Q: A loop methionine seems to be the centre of this target's binding site. What meets it in the starting antibody? The target is the MIP18 family-like domain-containing protein from Bacteroidota, perhaps just one domain of it.

Target sequence: MDTEEMKILEMLKKVIDPELMVNIIDLGLVYGATFDAAGRQIDVALTLTSPGCPMGGIIIEDAQQTLESNYPGFNVNINLVWEPAWSIERLSAKGKAELGFS

Starting antibody Fv, heavy and light chains: VH: QVQLKQSGAELVRPGASVKLSCKASGYTFTDGQINWLKKRPGQGLEWIARIAPLLGNAYYNENFKDKATLTAEKSSSNVYMQLSSLTSEDSAVYFCARLEIVNTYEGSKSLAVWGTGTTVTVSS VL: DIVMTQSQKFMSTSGGDRVSITCKTSQNVDNELAWFQQKPGQSPKLLIYSASNRHTGVSDRFTGSGSGTEFIFTISYAQSEDLADYFCHQTYDVPYTFGAGTKLELK

Backbone model:
Amino acid sequence: MDTEEMKILEMLKKVIDPELMVNIIDLGLVYGATFDAAGRQIDVALTLTSPGCPMGGIIIEDAQQTLESNYPGFNVNINLVWEPAWSIERLSAKGKAELGFS
Amino acid sequence: QVQLKQSGAELVRPGASVKLSCKASGYTFTDGQINWLKKRPGQGLEWIARIAPLLGNAYYNENFKDKATLTAEKSSSNVYMQLSSLTSEDSAVYFCARLEIVNTYEGSKSLAVWGTGTTVTVSS
Amino acid sequence: DIVMTQSQKFMSTSGGDRVSITCKTSQNVDNELAWFQQKPGQSPKLLIYSASNRHTGVSDRFTGSGSGTEFIFTISYAQSEDLADYFCHQTYDVPYTFGAGTKLELK
């Protein structure tokens, strides 16, 4: 993962799932991010812990606004993806501890 | 505006169980989680557990997983904590508190809203 | 578990003076540290979150500083309404833990 993509992931740590109270990076909800400077485009592959997650819209909007404020003039796409399905194996060590899986 | 009202003081015998309540007023869907905390004189607060009232899922401090059980009743905006197999070590003031996002821009969370506390006294 | 140590169990003020309370943590907690005030018979009140940010409505006489493992809470001009217990709290790692508190008393 390149330097700009790592900056994008660091910014997304400010996006908290309001039900779990854990950020989306530690939850393992971000499957990837791409940064295209020439095309002025950012794409984020985002999942949710289940398709019925009631916080999905809030999380997507927060991620969108977070990146738009840091990359003016860029087209930011938060792409909701379901494959591979999210599982607890995707939690970071901190995320596992926060949810009681340590 | 959400407020947390807790049930009244309890005087109970060793070995018994007690069920404490925490009612959210304002009757609004909450994004936060309700936490339960124990306070004994001369000691720091202990975090017991938290529950997401919408879905009813709960997360427990390992030290309390065999002591405390959290439930939520969405229709009445109540969260309950049952304490089982009471001993003198369980005599304390128990608080409920709501974990909130206190700064969305920075992603900051803290226990900003507290209940009034319930005193539990386990007598021999 | 992250141990939160407030070395001063008691502090005295004559009023109008500067009071500082230290909280040391057994592990790095970044800035995920809060300060609470609790008066007898009352619920805790959030004063400072994220180490240095005042919660809404909190007097600017209350400040927080530090990061990592050492944090300081300061009352710039102590007043009679500030007589209370003060304790630190971390949300960096579960279980969330608290300092034992520092009681501010009138000298």
């Amino acid at each position: 993962m390149d330097t700009e993509e790592m900056k994008i992931l660091e910014m997304l740590k400010k996006v908290i799932d309001p039900e779990l109270m854990v950020n989306i990076i530690d939850l393992g909800l971000v499957y990837g991010a791409t940064f295209d400077a020439a095309g002025r485009q950012i794409d984020v592959a985002l999942t949710l812990t289940s398709p019925g997650c009631p916080m999905g819209g809030i999380i997507i909007e927060d991620a969108q606004q977070t990146l738009e404020s840091n990359y003016p003039g860029f087209n930011v796409n938060i792409n909701l993806v379901w494959e591979p399905a999210w599982s607890i194996e995707r939690l970071s060590a901190k995320g596992k501890a926060e949810l009681g899986f340590s | 505006q959400v407020q947390l009202k807790q049930s009244g003081a309890e005087l109970v015998r060793p070995g018994a169980s007690v069920k404490l309540s925490c009612k959210a007023s304002g009757y609004t869907f909450t994004d936060g989680q309700i936490n339960w905390l124990k306070k004994r004189p001369g000691q720091g607060l202990e975090w017991i557990a938290r529950i997401a009232p919408l879905l009813g899922n709960a997360y427990y401090n390992e030290n309390f997983k065999d002591k405390a059980t959290l439930t939520a009743e969405k229709s009445s905006s109540n969260v309950y904590m049952q304490l089982s197999s009471l001993t003198s070590e369980d005599s304390a003031v128990y608080f409920c508190a709501r974990l909130e996002i206190v700064n969305t821009y920075e992603g900051s969370k803290s226990l900003a809203v507290w209940g009034t506390g319930t005193t539990v006294t386990v007598s021999s | 578990d992250i141990v939160m140590t407030q070395s001063q169990k008691f502090m005295s003020t004559s009023g109008g003076d500067r009071v500082s309370i230290t909280c040391k943590t057994s592990q790095n907690v970044d800035n995920e540290l809060a300060w609470f005030q609790q008066k007898p018979g009352q619920s805790p009140k959030l004063l400072i979150y994220s180490a240095s940010n005042r919660h809404t409505g909190v007097s600017d006489r209350f400040t927080g500083s530090g990061s990592g493992t050492e944090f300081i809470f300061t009352i710039s001009y102590a007043q009679s309404e500030d007589l209370a217990d003060y304790f630190c709290h971390q949300t960096y790692d579960v279980p969330y833990t608290f300092g034992a508190g520092t009681k501010l008393e009138l000298k």

A: That methionine is M21. Residues are counted straight along each chain as shown; H: and L: mark the binder's chains, and a residue without a prefix is the target's. H:Q33, H:L99, H:I101 and H:K109 all pack against M21. H:K109 also uses its side chain to hydrogen-bond M21's backbone and forms a salt bridge with E98. H:R50 hydrogen-bonds the backbone of E98, and L:E32 pairs with K94. All of this, structures and outcomes alike, comes from a prediction model rather than measurement, and real binding may differ.

Q: Start with L:Y96D in CDR-L3. Does this variant bind the target less well than the parent, the best design so far?

A: No, it is predicted to bind better, so it becomes the parent. In the old design L:Y96 only grazes E98, and the new aspartate has no lasting contact with the target. The side chain of H:R50 also loses its hydrogen bond to the backbone of E98. Nothing in these contacts explains the gain.

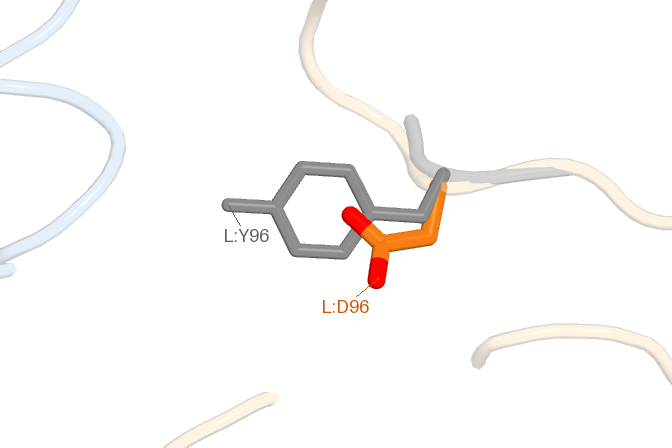
Close-up of L:Y96D, with the old side chain in gray and the new one in orange; target residues are coloured blue in these views, but none is close enough to be drawn here. Here and below, any dashes link polar atoms that lie close in one sampled model; the description keeps to bonds found in a majority of the models.

Q: The next step makes three heavy-chain edits: H:G32L in CDR-H1, H:A58H in CDR-H2 and H:L99W in CDR-H3. Do they compromise binding relative to the parent?

A: Yes, severely, by the model's estimate, and the parent stays. There, H:G32 pairs backbone to backbone with E19, H:A58 lightly touches G100, and H:L99 packs against M21. The variant's placement is too uncertain to read new contacts. All three edits add bulk, which may be more than the interface can hold, but the step cannot say which one matters.

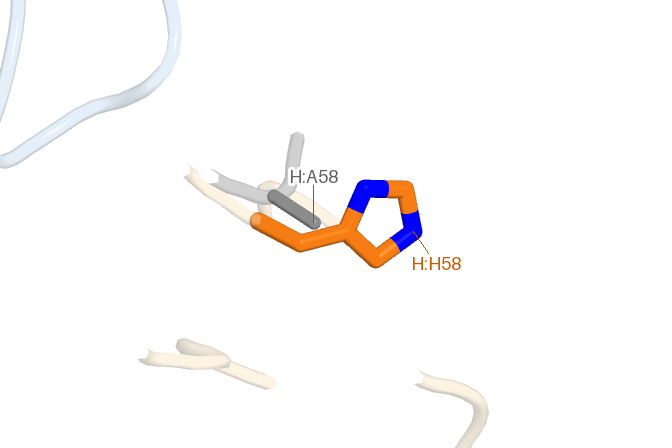
Close-up of H:A58H, with no target residue close enough to be drawn.

Q: Were the binder to carry H:Y59N in CDR-H2, H:G107P in CDR-H3 and L:T91S in CDR-L3, how would it fare against the parent?

A: Likely worse, so the parent is kept. H:Y59 packs on A97 and G100; H:N59 keeps G100 and hydrogen-bonds the backbone of A97 through its side chain. H:P107 now packs on I16, which H:G107 only brushed, while L:S91 loses a faint touch on K94. Elsewhere, H:Q33 loses its hydrogen bond to the backbone of E98, H:L55 leaves L99 and L:V94 leaves A97. Asparagine offers less nonpolar surface than tyrosine, which may contribute, though the edits came together.

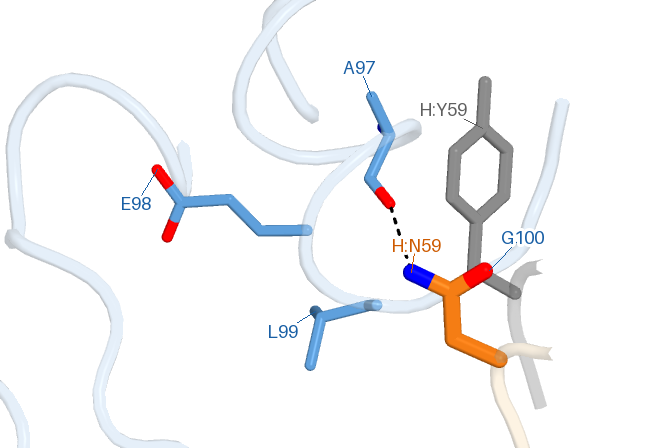
Close-up of H:Y59N near the target's A97, E98, L99 and G100.

Q: Will H:T30I in CDR-H1, H:L54F in CDR-H2 and L:Y92G in CDR-L3 let the binder engage the target more strongly?

A: No, far less strongly, according to the prediction; the parent stands. In it, H:T30 sits lightly against E19, H:L54 packs on E19, and the backbone of L:Y92 hydrogen-bonds K94. The model finds no dependable arrangement for the variant. Glycine still has a backbone, so losing the tyrosine side chain need not remove that last bond. The contacts leave the cause open.

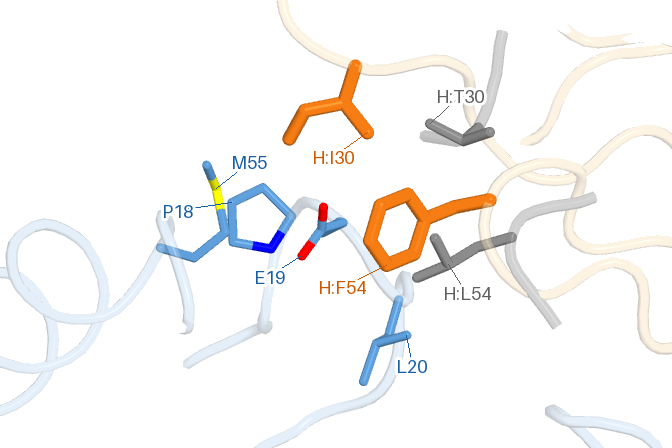
Close-up of H:L54F and H:T30I near the target's P18, E19, L20 and M55.

Q: Take H:I101L in CDR-H3, alone. Does it strengthen or weaken the complex with the target?

A: It does neither: the model rates the two about equal, and the parent is retained. H:I101 packs on I16, P18 and M21. H:L101 holds I16 and M21 but lets go of P18, and H:K109 no longer packs on I16. Leucine is as large and as nonpolar as isoleucine, which probably explains why so little changes.

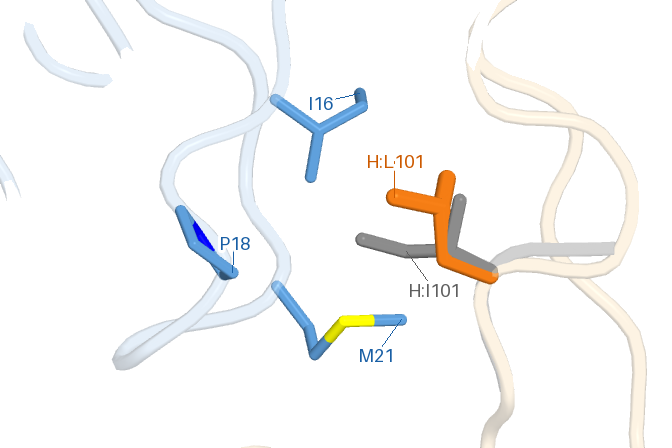
Close-up of H:I101L near the target's I16, P18 and M21.

Q: Now H:Y59R, H:L99F and H:E100P together, the first in CDR-H2 and the others in CDR-H3. Does this variant bind the target less well than the parent?

A: Yes, much less well in the prediction, and the parent is unchanged. H:Y59 packs on A97 and G100, H:L99 packs on M21, and H:E100 makes slight contact with M21. No trustworthy pose replaces these. A charged arginine is a poor substitute for tyrosine's mostly nonpolar packing, a plausible factor, but the three edits cannot be separated.

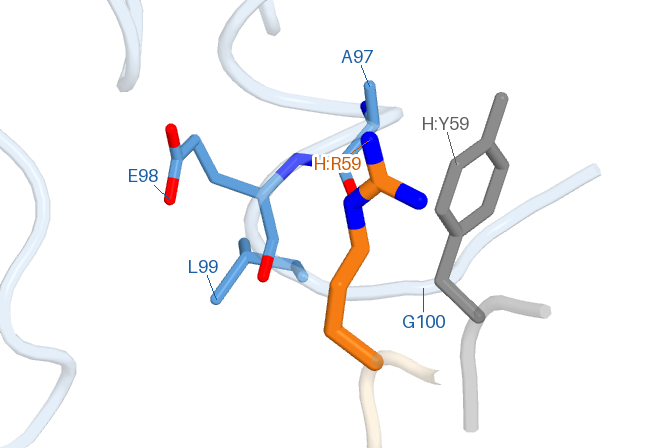
Close-up of H:Y59R near the target's A97, E98, L99 and G100.

Q: Does pairing H:G32R in CDR-H1 with H:R50T in CDR-H2 compromise binding relative to the parent?

A: Yes, by a wide margin in the model, so neither edit is carried forward. H:G32 makes its backbone-to-backbone hydrogen bond with E19, and H:R50 packs on E98. The variant's position is unclear. One edit puts a large side chain where there was none and the other shortens an arginine that touches the target; either change in size could hurt, and the step does not tell them apart.

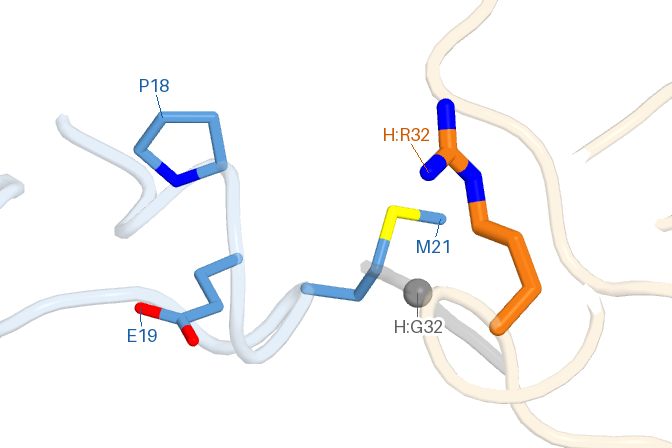
Close-up of H:G32R near the target's P18, E19 and M21.

Q: Back to CDR-H3. Were the binder to carry H:I101V and nothing else, how would it fare against the parent?

A: Likely far worse, and the parent remains. The isoleucine's contacts with I16, P18 and M21 have no reliable counterpart in the variant. Valine is just one carbon smaller, so the inference is that this spot needs the full size of isoleucine or leucine. As a single edit, it can be read more directly than a combination, though the size of the drop is surprising.

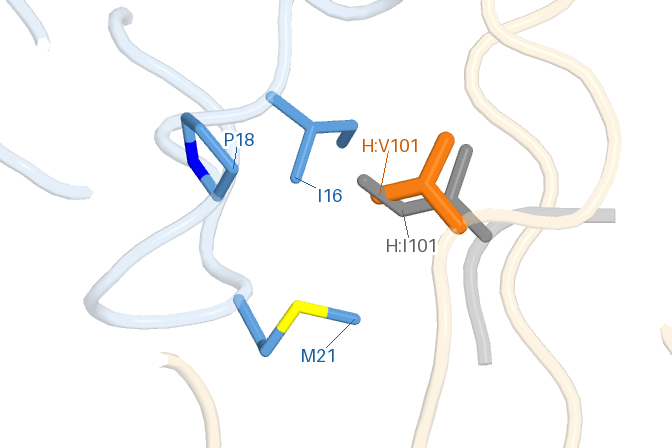
Close-up of H:I101V near the target's I16, P18 and M21.

Q: Will H:Y59K in CDR-H2, with H:L99A and H:I101L in CDR-H3, let the binder engage the target more strongly?

A: No, far less strongly, the model suggests, and the parent holds. H:Y59 packs on A97 and G100, H:L99 on M21, and H:I101 on I16, P18 and M21; the variant has no settled pose to compare. H:I101L alone came out about even on this same parent, so suspicion falls on the other two edits or on the combination. Alanine's small side chain offers M21 much less to pack against.

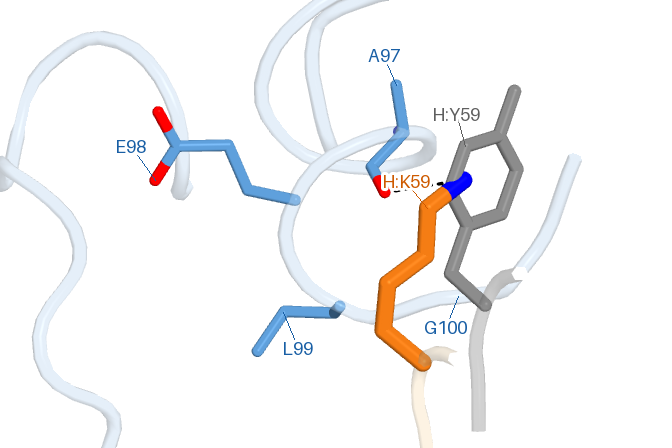
Close-up of H:Y59K near the target's A97, E98, L99 and G100.

Q: Next, the single edit H:N57K in CDR-H2. Does it strengthen or weaken the complex with the target?

A: It weakens it, according to the prediction, so the parent keeps its asparagine. H:N57 packs on G100 and F101. Where the lysine would settle is uncertain. It is longer than asparagine and carries a charge, and either may suit this spot poorly.

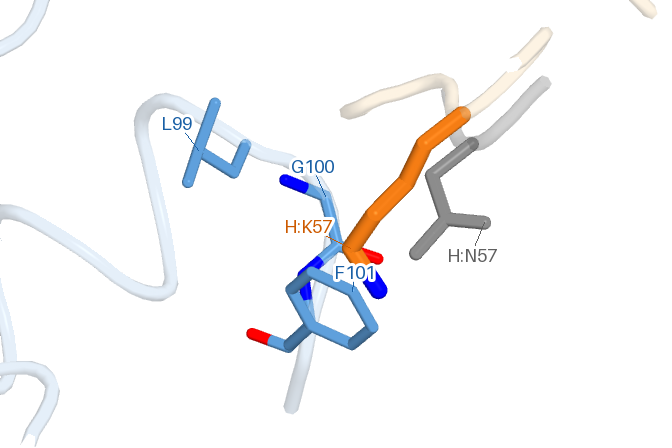
Close-up of H:N57K near the target's L99, G100 and F101.

Q: Consider H:D31T in CDR-H1 with H:L55I in CDR-H2. Does this variant bind the target less well than the parent?

A: No, it is predicted to bind far better and becomes the new parent. H:D31 packs on E19 with a matching negative charge; H:T31 is neutral and lightly touches P18, E19 and M55. H:I55 keeps L20 and F101 but gives up L99. H:T30 gains a hydrogen bond to E19, H:N57's side chain gains one to the backbone of G100, and H:G32's backbone pairing moves from E19 to P18. Against that, H:Q33 loses its bond to the backbone of E98, and L:Y92 its backbone bond to K94. Relief of the charge clash probably helps, but the share due to H:L55I is unknown.

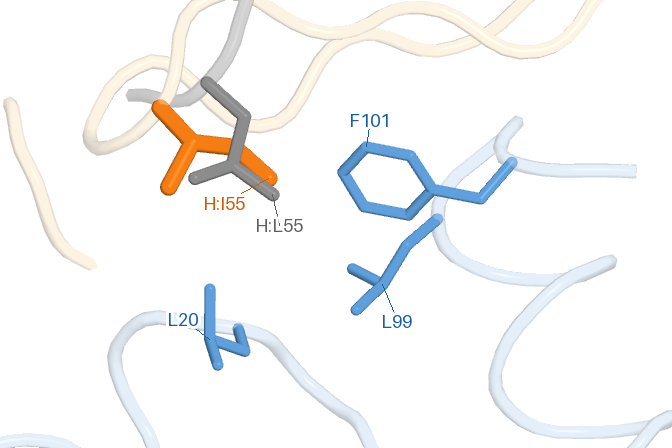
Close-up of H:L55I near the target's L20, L99 and F101.

Q: Does H:I55L in CDR-H2, combined with H:L99A in CDR-H3, compromise binding relative to the parent?

A: Yes, heavily, in the model's view, and the parent stays. H:L55 still packs on L20 but loses F101, while H:A99 is left with a marginal touch on M21 in place of leucine's packing. H:N57 also loses its side-chain bond to the backbone of G100. Less nonpolar contact is a likely reason, with the blame shared between the two edits.

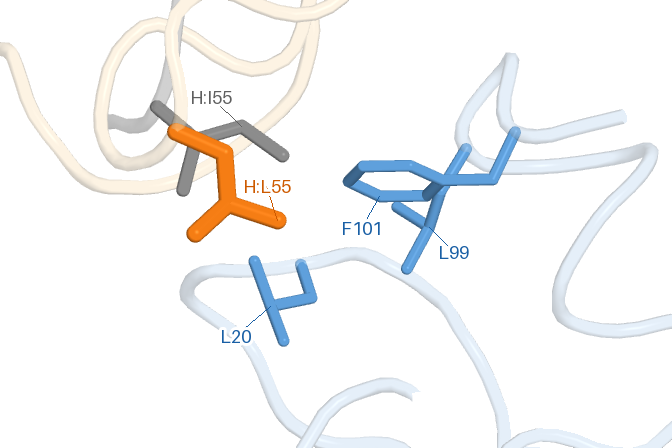
Close-up of H:I55L near the target's L20, L99 and F101.

Q: Were the binder to carry H:T31H in CDR-H1, H:N57M in CDR-H2 and H:T104S in CDR-H3, how would it fare against the parent?

A: Likely far worse, so none of the three is kept. H:H31 packs more fully on E19 and M55 than the threonine did. H:M57 still packs on F101 but loses the asparagine's hydrogen bonds to the backbones of L99 and G100, which methionine's nonpolar side chain is ill suited to replace. H:S104 keeps a light touch on K14 but not on D62, and H:I55 parts from F101. The lost hydrogen bonds may matter most, though the step doesn't isolate them.

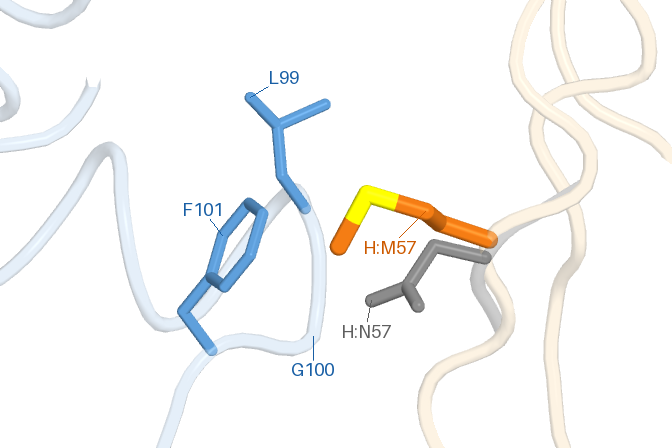
Close-up of H:N57M near the target's L99, G100 and F101.

Q: Will H:L54D, a single edit in CDR-H2, let the binder engage the target more strongly?

A: No, less strongly, by prediction, and the parent is kept. H:L54 packs on E19; H:D54 instead brings a second negative charge close to it, and repulsion is the probable cause. H:I55 and H:N57 both lose their packing on F101, and H:N57 its bond to the backbone of G100. A new salt bridge between L:E32 and K94 does not make up the difference.

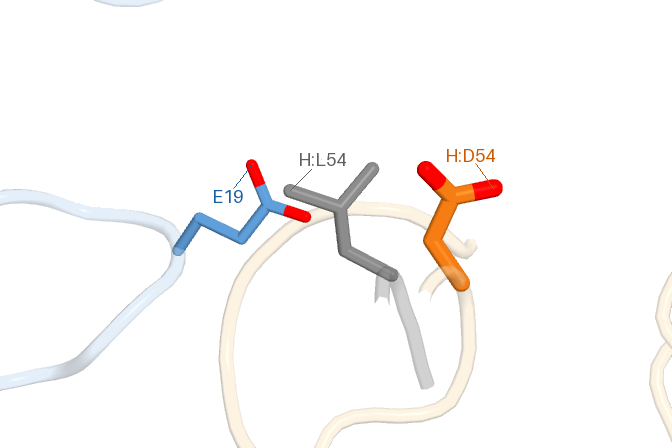
Close-up of H:L54D near the target's E19.

Q: Return to CDR-H2 with H:Y59I alone. Does it strengthen or weaken the complex with the target?

A: It strengthens it, the model predicts, and this variant becomes the parent. The tyrosine packs on A97 and G100; the isoleucine packs on E98 and L99 instead. H:N57 loses its side-chain bond to the backbone of G100, evidently an affordable cost. A compact, wholly nonpolar side chain seems to suit this spot, in line with the poor showing of the combinations that put asparagine, arginine or lysine here.

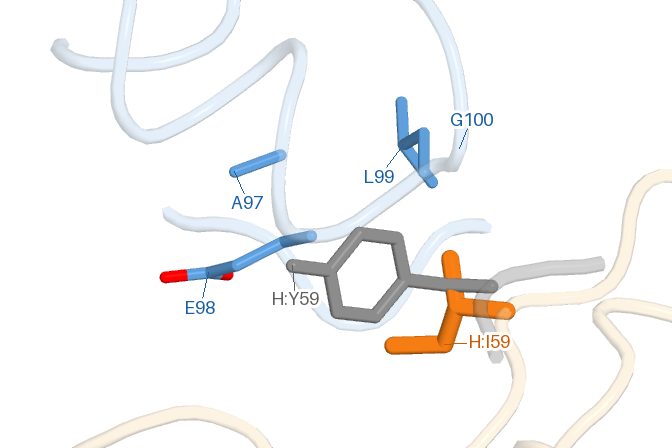
Close-up of H:Y59I near the target's A97, E98, L99 and G100.

Q: Last, H:Q33L in CDR-H1, H:E100S in CDR-H3 and L:P95T in CDR-L3. Does this variant bind the target less well than the parent?

A: No, it is predicted to bind better, and it takes over as the parent. H:Q33 packs on M21 and hydrogen-bonds the backbone of L20 through its side chain; H:L33 gives up that bond and keeps M21. H:S100 touches M21 as lightly as the glutamate did, and neither L:P95 nor L:T95 has a steady contact. L:V94 gains packing on A97 and E98, while H:L99 loses its packing on M21. Leucine's nonpolar side chain may suit M21 better than glutamine's, but the edits arrived together.

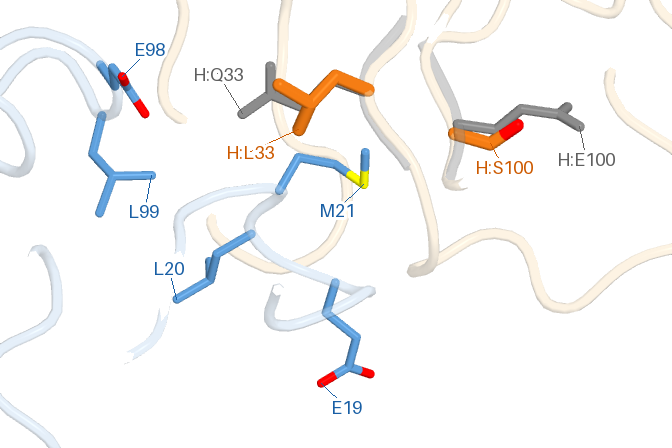
Close-up of H:Q33L and H:E100S near the target's E19, L20, M21, E98 and L99.

Q: Which design is the overall best, and what does it contain?

A: It is this last variant, predicted to bind far better than the start. It carries H:D31T, H:Q33L, H:L55I, H:Y59I, H:E100S, L:P95T and L:Y96D.

Final antibody Fv, heavy and light chains: VH: QVQLKQSGAELVRPGASVKLSCKASGYTFTTGLINWLKKRPGQGLEWIARIAPLIGNAIYNENFKDKATLTAEKSSSNVYMQLSSLTSEDSAVYFCARLSIVNTYEGSKSLAVWGTGTTVTVSS VL: DIVMTQSQKFMSTSGGDRVSITCKTSQNVDNELAWFQQKPGQSPKLLIYSASNRHTGVSDRFTGSGSGTEFIFTISYAQSEDLADYFCHQTYDVTDTFGAGTKLELK

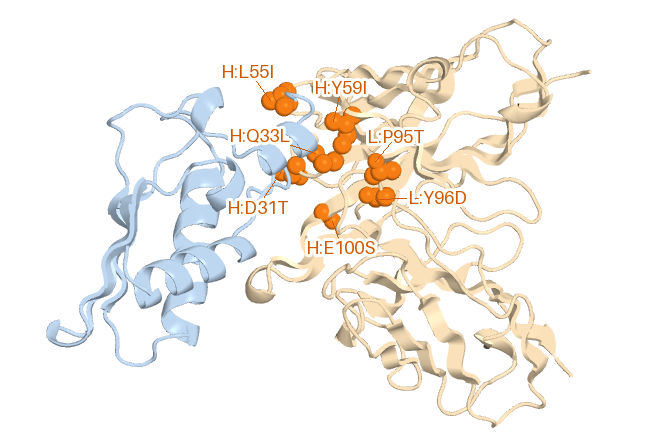
The whole final complex, with the target in pale blue, the binder in pale orange and the side chains that differ from the start as orange spheres.

Q: So what does this target want from a binder?

A: The predictions favor a nonpolar core around M21. Position H:101 needs isoleucine or leucine, since valine alone costs a great deal. H:L33 packs there too, and H:K109 adds a side-chain hydrogen bond to M21's backbone. H:L99 is best left alone: every replacement fared badly, though always alongside other edits, and its own packing on M21 is absent from the final design.

Around L20 and F101, isoleucine at H:55 looks preferable to leucine, a lesson drawn only from paired edits. H:57 favors asparagine, which bonds to the target's backbone and packs on F101; lysine alone did worse, as did methionine in company. At H:59, isoleucine is the clearest choice, and polar or charged replacements are best avoided.

Near E19, the predictions warn against negative charge. Aspartate at H:54 weakens the complex, and replacing the one at H:31 was part of a large gain. Leucine at H:54 and threonine at H:30 serve well here. H:G32 pairs through its backbone with P18, and the larger side chains tried there did poorly, again only in combinations. On the light chain, L:V94 packs on A97 and E98, while the benefit of L:Y96D remains unexplained.